# Reshaping a nanobody against ribosomal protein uL29

The target is the large ribosomal subunit protein uL29 from Parachlamydiaceae, and the binder is a nanobody. All structures and binding effects described here are computed, and none has been measured.

Target sequence: MYKAKDLRDQSLEELEATYDESCRKLFELQNEFRSQKKRENPHEIKHARKDIARLLTVITEKRRGNQNQTNRG

Starting nanobody: QVQLQESGGGLVQAGGSLRLSCAASGRISSFIAYGWFRQAPGKEREFVTAISGSGGSPNYADSVKGRFTISRDNAKNTAYLQMNSLKPEDTAVYYCAGLGYGYDDPDDVYVYWGQGTQVTVSS

Predicted structure:
């Protein structure tokens, strides 16, 4: 699981790569769950969903910061 | 309340090409990612490819790299899978998946699945 403060230390390019991999991970987890072959931990799907939401939040913040070039102390 | 519908499957000779489409319908904003999976007879459903909206490079399974291309059209809420240089081992039911926010829950993402479309590649 990712923490927002750790994500904010990464570059936008790193965050976008992590986001792409996290989307693939969620698709694979949901696929395994639906096939009933790997019903190990339903909380894993919940955690993957939250990781994607956190990534999108930080990516949006960085894009807005770069676009506006606004600094806050 | 969201549905995905695949189309474009069929029978094709080895070495041929097909283009699959996955159209989303229902009350939804644009999907944040699309994926394709496939299931050959007697095998588990396996990952083929995924594309996100972040502008990053699509992900491909090693078995399809260089032959398959995923793309998306956000205005139509549609994803595409261009399959070139098809081989008999590509024979499978192909499933589309979409990752999107719920209509009333902008803090959660959900995975939606299609019904599947058959692709048969003859030798």
């Amino acid at each position: 699981m990712y923490k927002a403060k750790d994500l904010r230390d990464q570059s936008l390019e790193e965050l976008e790569a992590t986001y792409d991999e996290s989307c693939r991970k969620l698709f694979e987890l949901q696929n395994e769950f639906r096939s009933q072959k790997k019903r190990e931990n339903p909380h894993e799907i919940k955690h993957a969903r939250k990781d994607i939401a956190r990534l999108l939040t930080v990516i949006t913040e960085k894009r807005r910061g770069n676009q506006n070039q606004t600094n806050r102390g | 309340q969201v549905q995905l519908q695949e189309s474009g499957g069929g029978l094709v000779q080895a070495g041929g090409s097909l283009r699959l489409s996955c159209a989303a319908s229902g009350r939804i904003s644009s999907f944040i990612a699309y994926g394709w999976f496939r299931q050959a007879p007697g095998k588990e459903r396996e990952f083929v490819t995924a594309i996100s909206g972040s502008g990053g490079s699509p992900n491909y399974a090693d078995s399809v790299k260089g032959r398959f291309t995923i793309s998306r059209d956000n205005a139509k809420n549609t994803a595409y899978l261009q399959m070139n240089s098809l081989k008999p081992e590509d024979t499978a039911v192909y499933y589309c998946a979409g990752l999107g926010y719920g209509y009333d829950d902008p803090d959660d993402v959900y995975v939606y699945w299609g019904q599947g479309t058959q692709v048969t590649v003859s030798s």

Residues are numbered sequentially along each chain, not by an antibody numbering scheme.

The starting design lies against a mostly helical surface. The target's Phe27 is surrounded by the nanobody's Ala33 (CDR1), Ala50 (CDR2), Phe37 (framework), and Ala97, Leu99 and Val111 (CDR3). CDR2 forms hydrogen bonds to target Asp20 and Arg24, while CDR3 reaches across to target Arg49, Ile52 and Leu56. This design is the first running best, and each mutant is built on the running best and compared with it.

## 1. Ser54→Asp and Val109→Thr

Ser54 in CDR2 grazes target Glu16, Asp20 and Arg63. Val109 in CDR3 rests against target Arg49 and Ile52, with a backbone hydrogen bond to Arg49. In silico, these changes should not alter affinity appreciably, and neither is kept.

Asp54 finds no steady partner. Thr109 keeps the backbone bond but loses the packing, while the nanobody's Ile32 settles against target Tyr19. Backbone bonds can survive a side-chain swap, which may explain the tolerance.

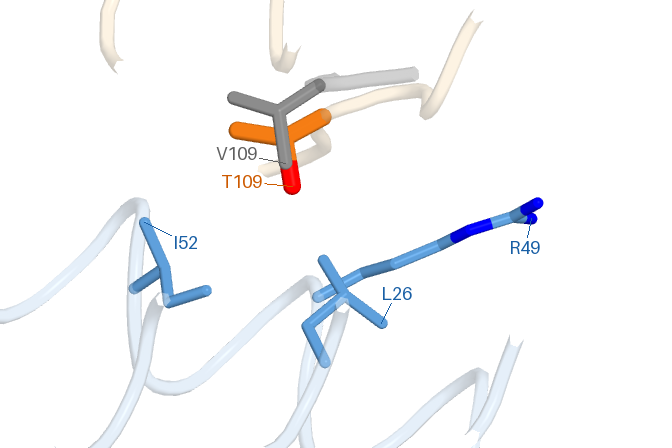
Val109→Thr beside target Leu26, Arg49 and Ile52, with the old side chain gray, the new one orange and target residues blue. Here and below, any dashes link polar atoms that lie close in one sampled model; a bond that most other predictions lack is treated as absent in the text.

## 2. Ser57→Met and Tyr110→Leu

Ser57 in CDR2 brushes target Asp20, and Tyr110 in CDR3 leans on target Arg49. With both changes in place, predicted binding is about the same as for the running best, which stays.

Met57 still only brushes Asp20, and Leu110 hardly reaches Arg49. The tyrosine ring seems to contribute little.

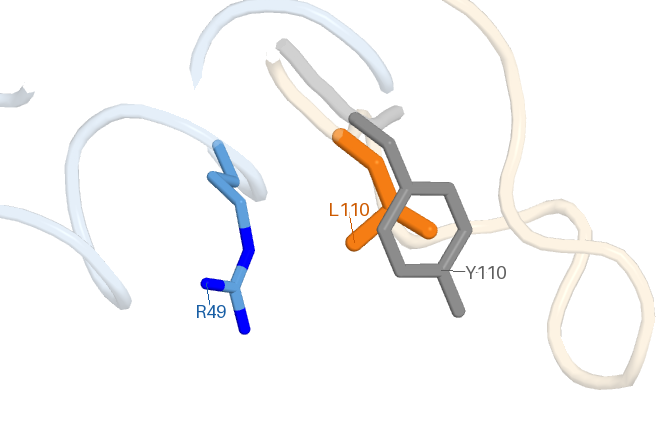
Tyr110→Leu beside target Arg49.

## 3. Ser52→Lys and Val111→His

Ser52 in CDR2 touches target Tyr19 and hydrogen-bonds to Asp20. Val111 sits against target Leu26, Phe27 and Gln30. The predicted consequence for complex formation is a loss, and the pair is dropped.

The mutant cannot be placed reliably on the target. Lysine may be too long to replace serine's close hydrogen bond, or histidine may crowd its neighbors, but the effects cannot be separated.

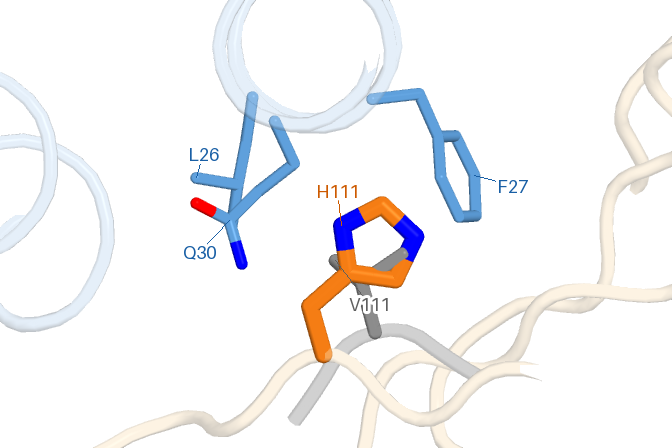
Val111→His beside target Leu26, Phe27 and Gln30.

## 4. Ser54→Gly

This mutant removes the side chain that skims target Glu16, Asp20 and Arg63. The computed binding call is no real change, so serine stays.

Gly54 makes a backbone hydrogen bond to Asp20, while framework Phe47 loses touch with target Glu28. Since aspartate was also tolerated, the side chain at 54 appears to matter little.

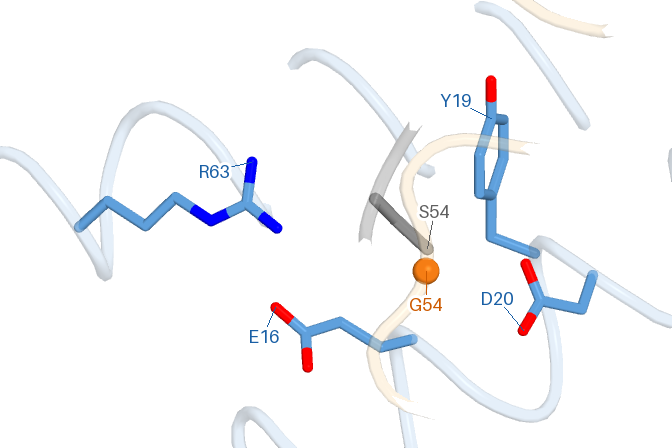
Ser54→Gly beside target Glu16, Tyr19, Asp20 and Arg63.

## 5. Ile32→Arg and Leu99→Tyr

Ile32 in CDR1 makes a backbone hydrogen bond to target Tyr19. Leu99 nestles among target Cys23, Leu26, Phe27 and Ile52. Of the running best and this mutant, the better predicted binder is the running best.

No dependable binding geometry emerges. Tyrosine may be too large for leucine's nonpolar niche, though the new charge at 32 could also be responsible.

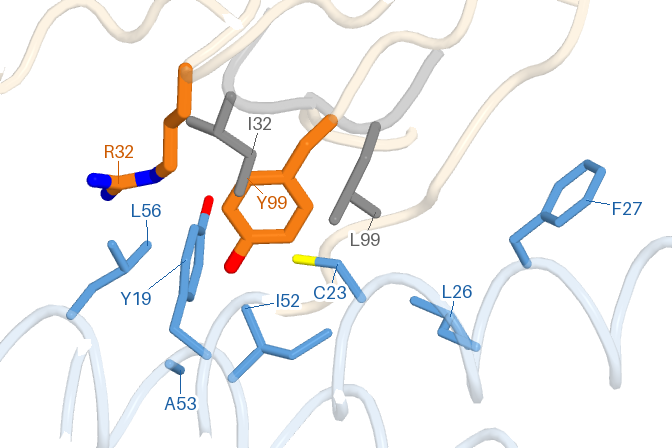
Leu99→Tyr and Ile32→Arg with target Tyr19, Cys23, Leu26, Phe27, Ile52 and Leu56.

## 6. Ser57→Asn and Val111→Asp

Ser57 lies at the fringe of target Asp20, and Val111 contacts target Leu26, Phe27 and Gln30. In silico, these changes should raise affinity, and the mutant becomes the running best.

Asn57 remains marginal. Asp111 gives up Leu26 and Phe27, but hydrogen-bonds to Gln30 and forms salt bridges with target Arg34 and Arg49. The nanobody's Asp108 loses its own bridge to Arg49, and its Arg45 adds a hydrogen bond to target Asn31. A carboxylate plausibly suits this arginine-lined edge better than valine does, although this mutant does not isolate it.

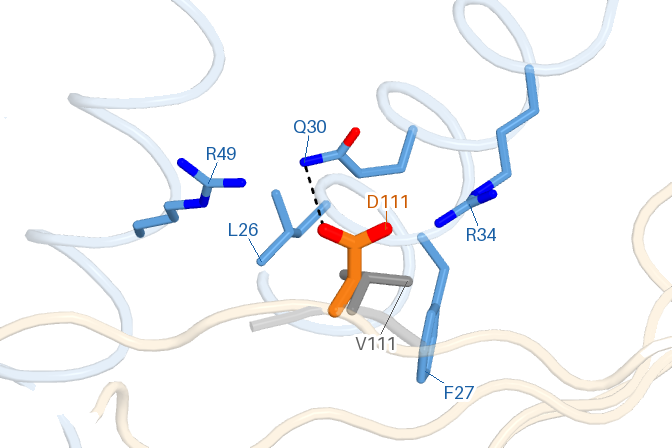
Val111→Asp beside target Leu26, Phe27, Gln30, Arg34 and Arg49.

## 7. Asp111→Ala

This change removes the carboxylate that engages target Gln30, Arg34 and Arg49. With alanine in place, predicted binding is weaker than for the running best, so aspartate stays.

Ala111 still touches Gln30, but its hydrogen bond and salt bridges are gone, as is the added bond from Arg45 to target Asn31. This single change supports the inference that aspartate's polar contacts matter.

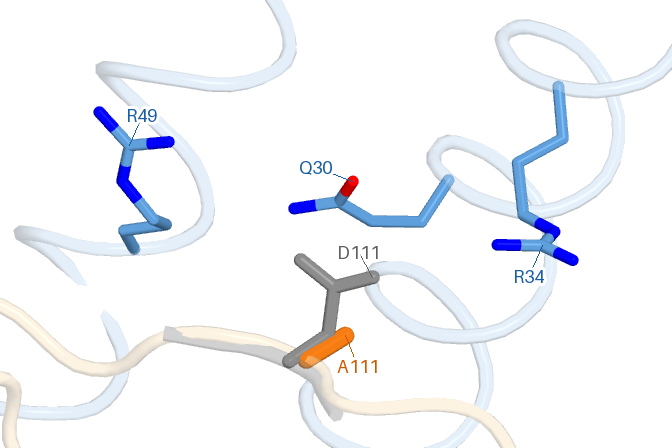
Asp111→Ala beside target Gln30, Arg34 and Arg49.

## 8. Tyr101→Leu

Tyr101 in CDR3 lies against target Leu56. The predicted consequence of the change is a gain in binding, and leucine is carried forward.

Leu101 keeps the same partner, while the nanobody's Val109 picks up target Leu26 and its Glu44 meets target Gln36. A smaller aliphatic side chain may fit Leu56 more comfortably and let CDR3 settle.

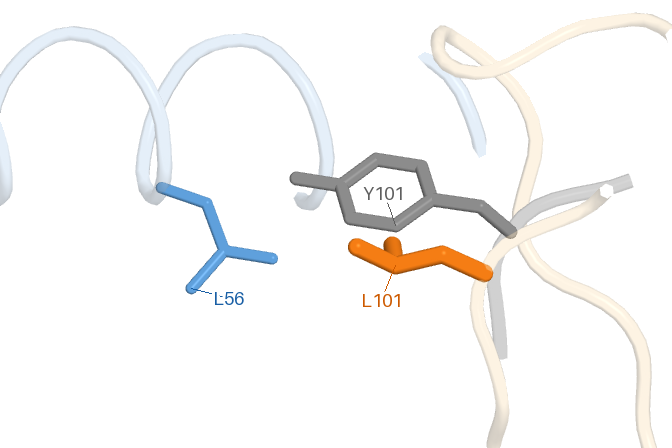
Tyr101→Leu beside target Leu56.

## 9. Ala33→Leu and Asp108→Glu

Ala33 sits against target Cys23 and Phe27, while Asp108 in CDR3 now has no steady partner. The computed binding call is a large loss, and both changes are discarded.

The model yields no trustworthy complex. Overfilling the small space at 33 seems likelier to be the cause than lengthening an unengaged acid, but neither is tested alone.

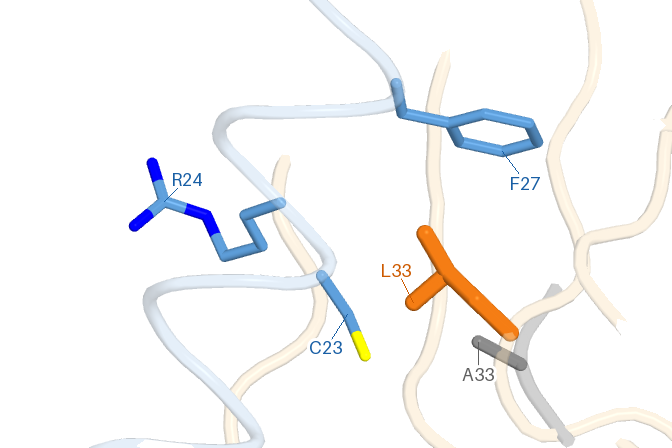
Ala33→Leu beside target Cys23, Arg24 and Phe27.

## 10. Ala33→Ser and Asp111→Ile

Ala33 contacts target Cys23 and Phe27, and Asp111 holds target Gln30 and Arg34. Of the two designs, the running best is by far the better predicted binder, and it stays.

The mutant's placement is uncertain. Serine brings a hydroxyl to a nonpolar spot, and isoleucine, like alanine before it, cannot make aspartate's polar contacts. Either or both could hurt.

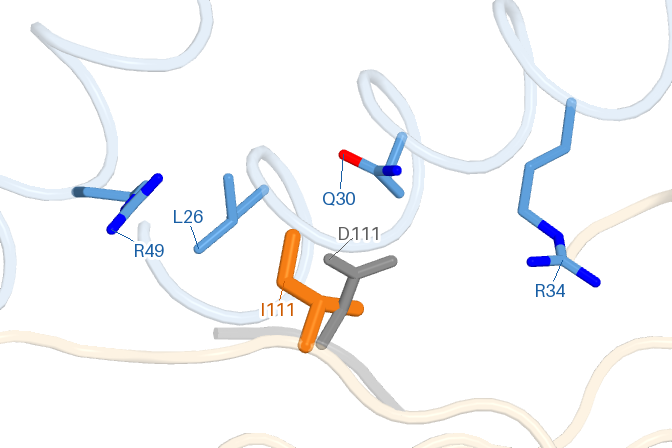
Asp111→Ile beside target Leu26, Gln30, Arg34 and Arg49.

## 11. Asn57→Tyr and Ala97→Met

Asn57 hardly meets target Asp20, while Ala97 rests on target Phe27. In silico, these changes should lower affinity sharply, and they are not kept.

Tyr57 spreads over target Glu16, Ala17 and Asp20, with a backbone hydrogen bond to Asp20, and Met97 still touches Phe27. These contacts do not explain the loss, although methionine may strain a space suited to alanine. A broader interface need not be a better one.

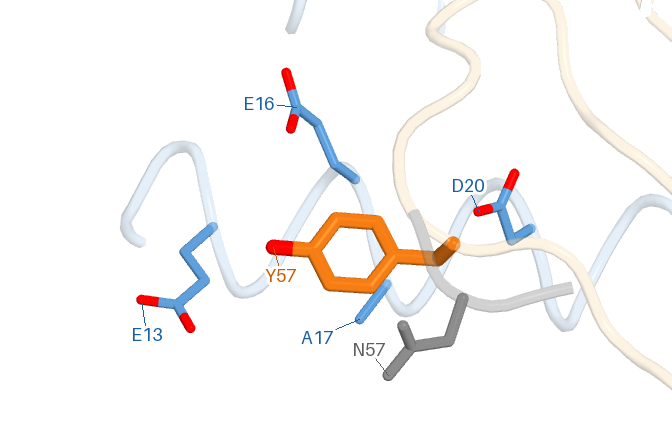
Asn57→Tyr beside target Glu13, Glu16, Ala17 and Asp20.

## 12. Leu99→Ile

Leu99 now fits against target Cys23, Leu26 and Phe27. With isoleucine in its place, predicted binding is far weaker than for the running best, so leucine stays.

No reliable arrangement of the complex is found. Isoleucine has the same size and similar hydrophobicity but branches closer to the backbone, so this position probably selects for shape.

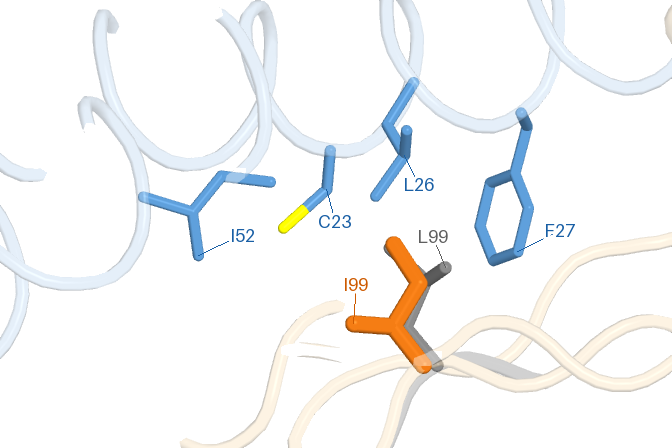
Leu99→Ile beside target Cys23, Leu26, Phe27 and Ile52.

## 13. Phe31→Tyr and Gly98→Ala

Phe31 in CDR1 has no lasting target contact, and Gly98 in CDR3 grazes target Phe27. The predicted consequence for complex formation is a gain, and both changes enter the running best.

Neither residue gains a partner. Elsewhere, Ser54 forms a backbone hydrogen bond to target Arg63, and Arg45 loses its packing against target Asn31. Alanine might stiffen CDR3 in a useful shape, but the contacts offer no clear explanation, and the credit cannot be divided.

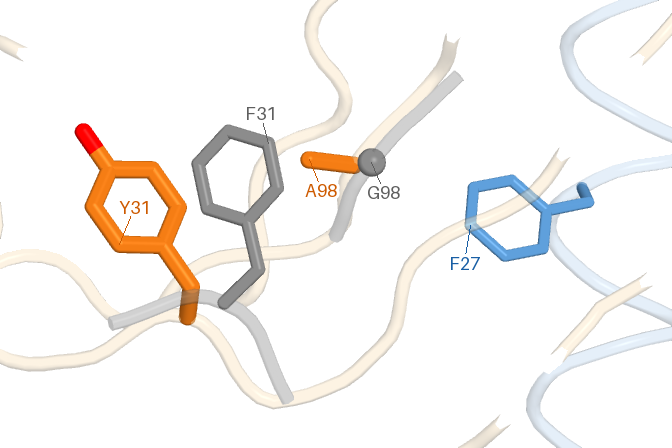
Gly98→Ala and Phe31→Tyr with target Phe27.

## 14. Tyr34→Val

Tyr34 in CDR1 makes only slight contact with target Phe27. The computed binding call for the change is a loss, so tyrosine stays.

Val34 is just as marginal, but nearby Ile32 loses a contact it has acquired with target Leu56. The tyrosine may support the shape of CDR1 from within the nanobody.

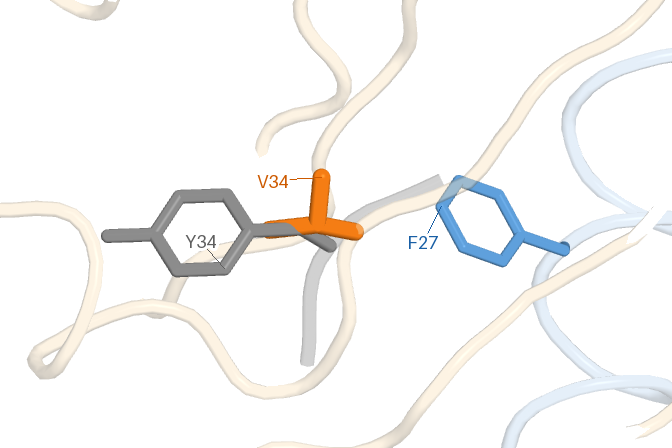
Tyr34→Val beside target Phe27.

## 15. Ile32→Arg and Leu99→Val

Ile32 touches target Leu56 and bonds through its backbone to Tyr19. Leu99 meets target Cys23, Leu26 and Phe27. Between the running best and this mutant, the prediction strongly favors the running best.

The mutant has no well-defined position on the target. Valine is shorter than leucine and branches like isoleucine, so a poor fit is plausible. Arg32 again accompanies a change at 99, leaving its own effect unknown.

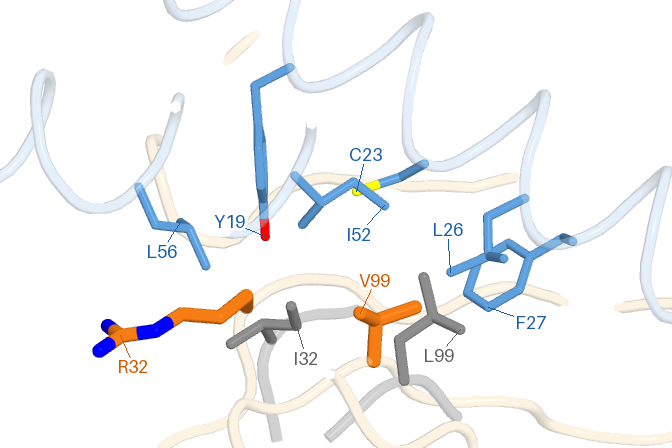
Leu99→Val and Ile32→Arg with target Tyr19, Cys23, Leu26, Phe27, Ile52 and Leu56.

## 16. Leu99→Ile and Leu101→Met

Leu99 lies against target Cys23, Leu26 and Phe27, and Leu101 against target Leu56. In silico, these changes should lower affinity greatly, and both leucines stay.

Ile99 reaches the same partners plus Ile52, and Met101 retains Leu56. However, Ile32 loses target Tyr19 and Leu56, and Ala33 loses target Cys23. Isoleucine's branching may displace CDR1, in keeping with its poor showing alone. Methionine's share is unknown.

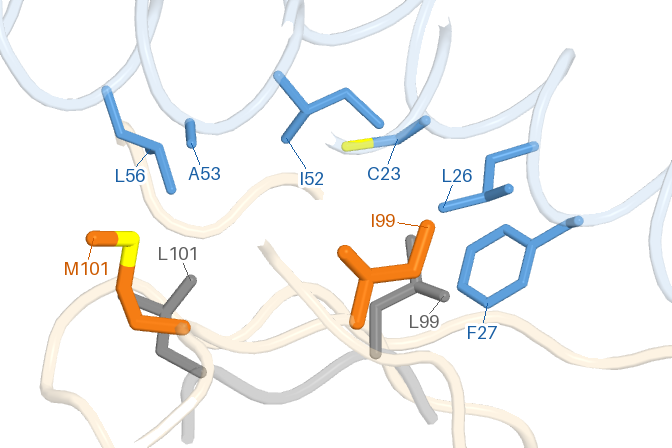
Leu99→Ile and Leu101→Met with target Cys23, Leu26, Phe27, Ile52, Ala53 and Leu56.

## 17. Gly56→Asp and Asp108→Gly

Gly56 in CDR2 brushes target Asp20, and Asp108 now skims target Arg49. With both changes in place, predicted binding is stronger, and the mutant becomes the running best.

Neither new residue holds a steady target contact. Ser52 shifts from target Tyr19 to Cys23, and Ile32 lets go of Tyr19 and Leu56. The contacts do not account for the gain, which may come from moving a glycine's flexibility from one loop to another.

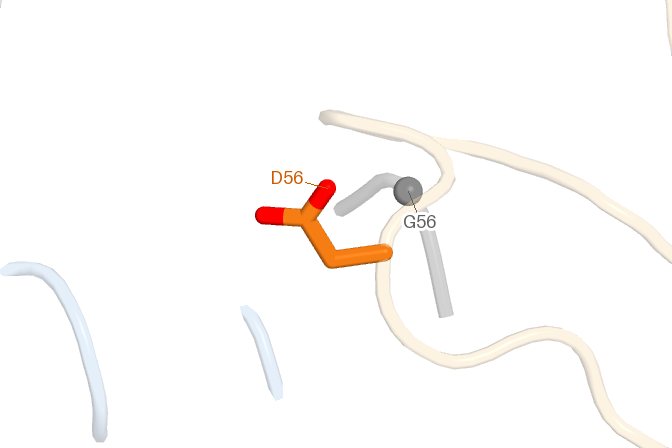
Gly56→Asp, with no target residue close enough to be drawn.

## The resulting design

Mutant 17 is the best design overall. It carries Phe31→Tyr, Gly56→Asp, Ser57→Asn, Gly98→Ala, Tyr101→Leu, Asp108→Gly and Val111→Asp. It is predicted to bind far better than the starting nanobody, and its interface is modelled with confidence.

Final sequence: QVQLQESGGGLVQAGGSLRLSCAASGRISSYIAYGWFRQAPGKEREFVTAISGSGDNPNYADSVKGRFTISRDNAKNTAYLQMNSLKPEDTAVYYCAALGLGYDDPDGVYDYWGQGTQVTVSS

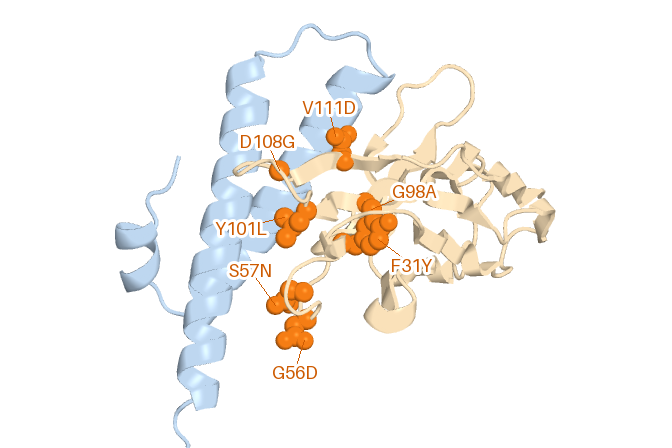
The whole final complex, with the target pale blue, the nanobody pale orange and the side chains that differ from the start as orange spheres.

## What the predictions favor against uL29

The predictions favor a close nonpolar fit around target Cys23, Leu26 and Phe27. The nanobody supplies it with Leu99, Phe37 and small alanines at 33, 50 and 97. Leucine at 99 looks especially important, since even isoleucine fares badly. Against target Leu56, leucine at 101 is preferred to tyrosine.

At the polar edge, they favor aspartate at 111, paired with target Gln30 and Arg34. Framework Arg45 and Trp113 hold the area around target Asn31, while Ser52 hydrogen-bonds to target Asp20 and the Val109 backbone to target Arg49. Positions 54 and 110 appear more forgiving, and residues with little direct contact, such as Tyr34, can still matter.

The changes to avoid are replacing Leu99, removing the acid at 111 and shrinking Tyr34 to valine. Extra bulk at 33, 52 or 97 and a polar group at 33 are also suspect, though these were tested only alongside other changes.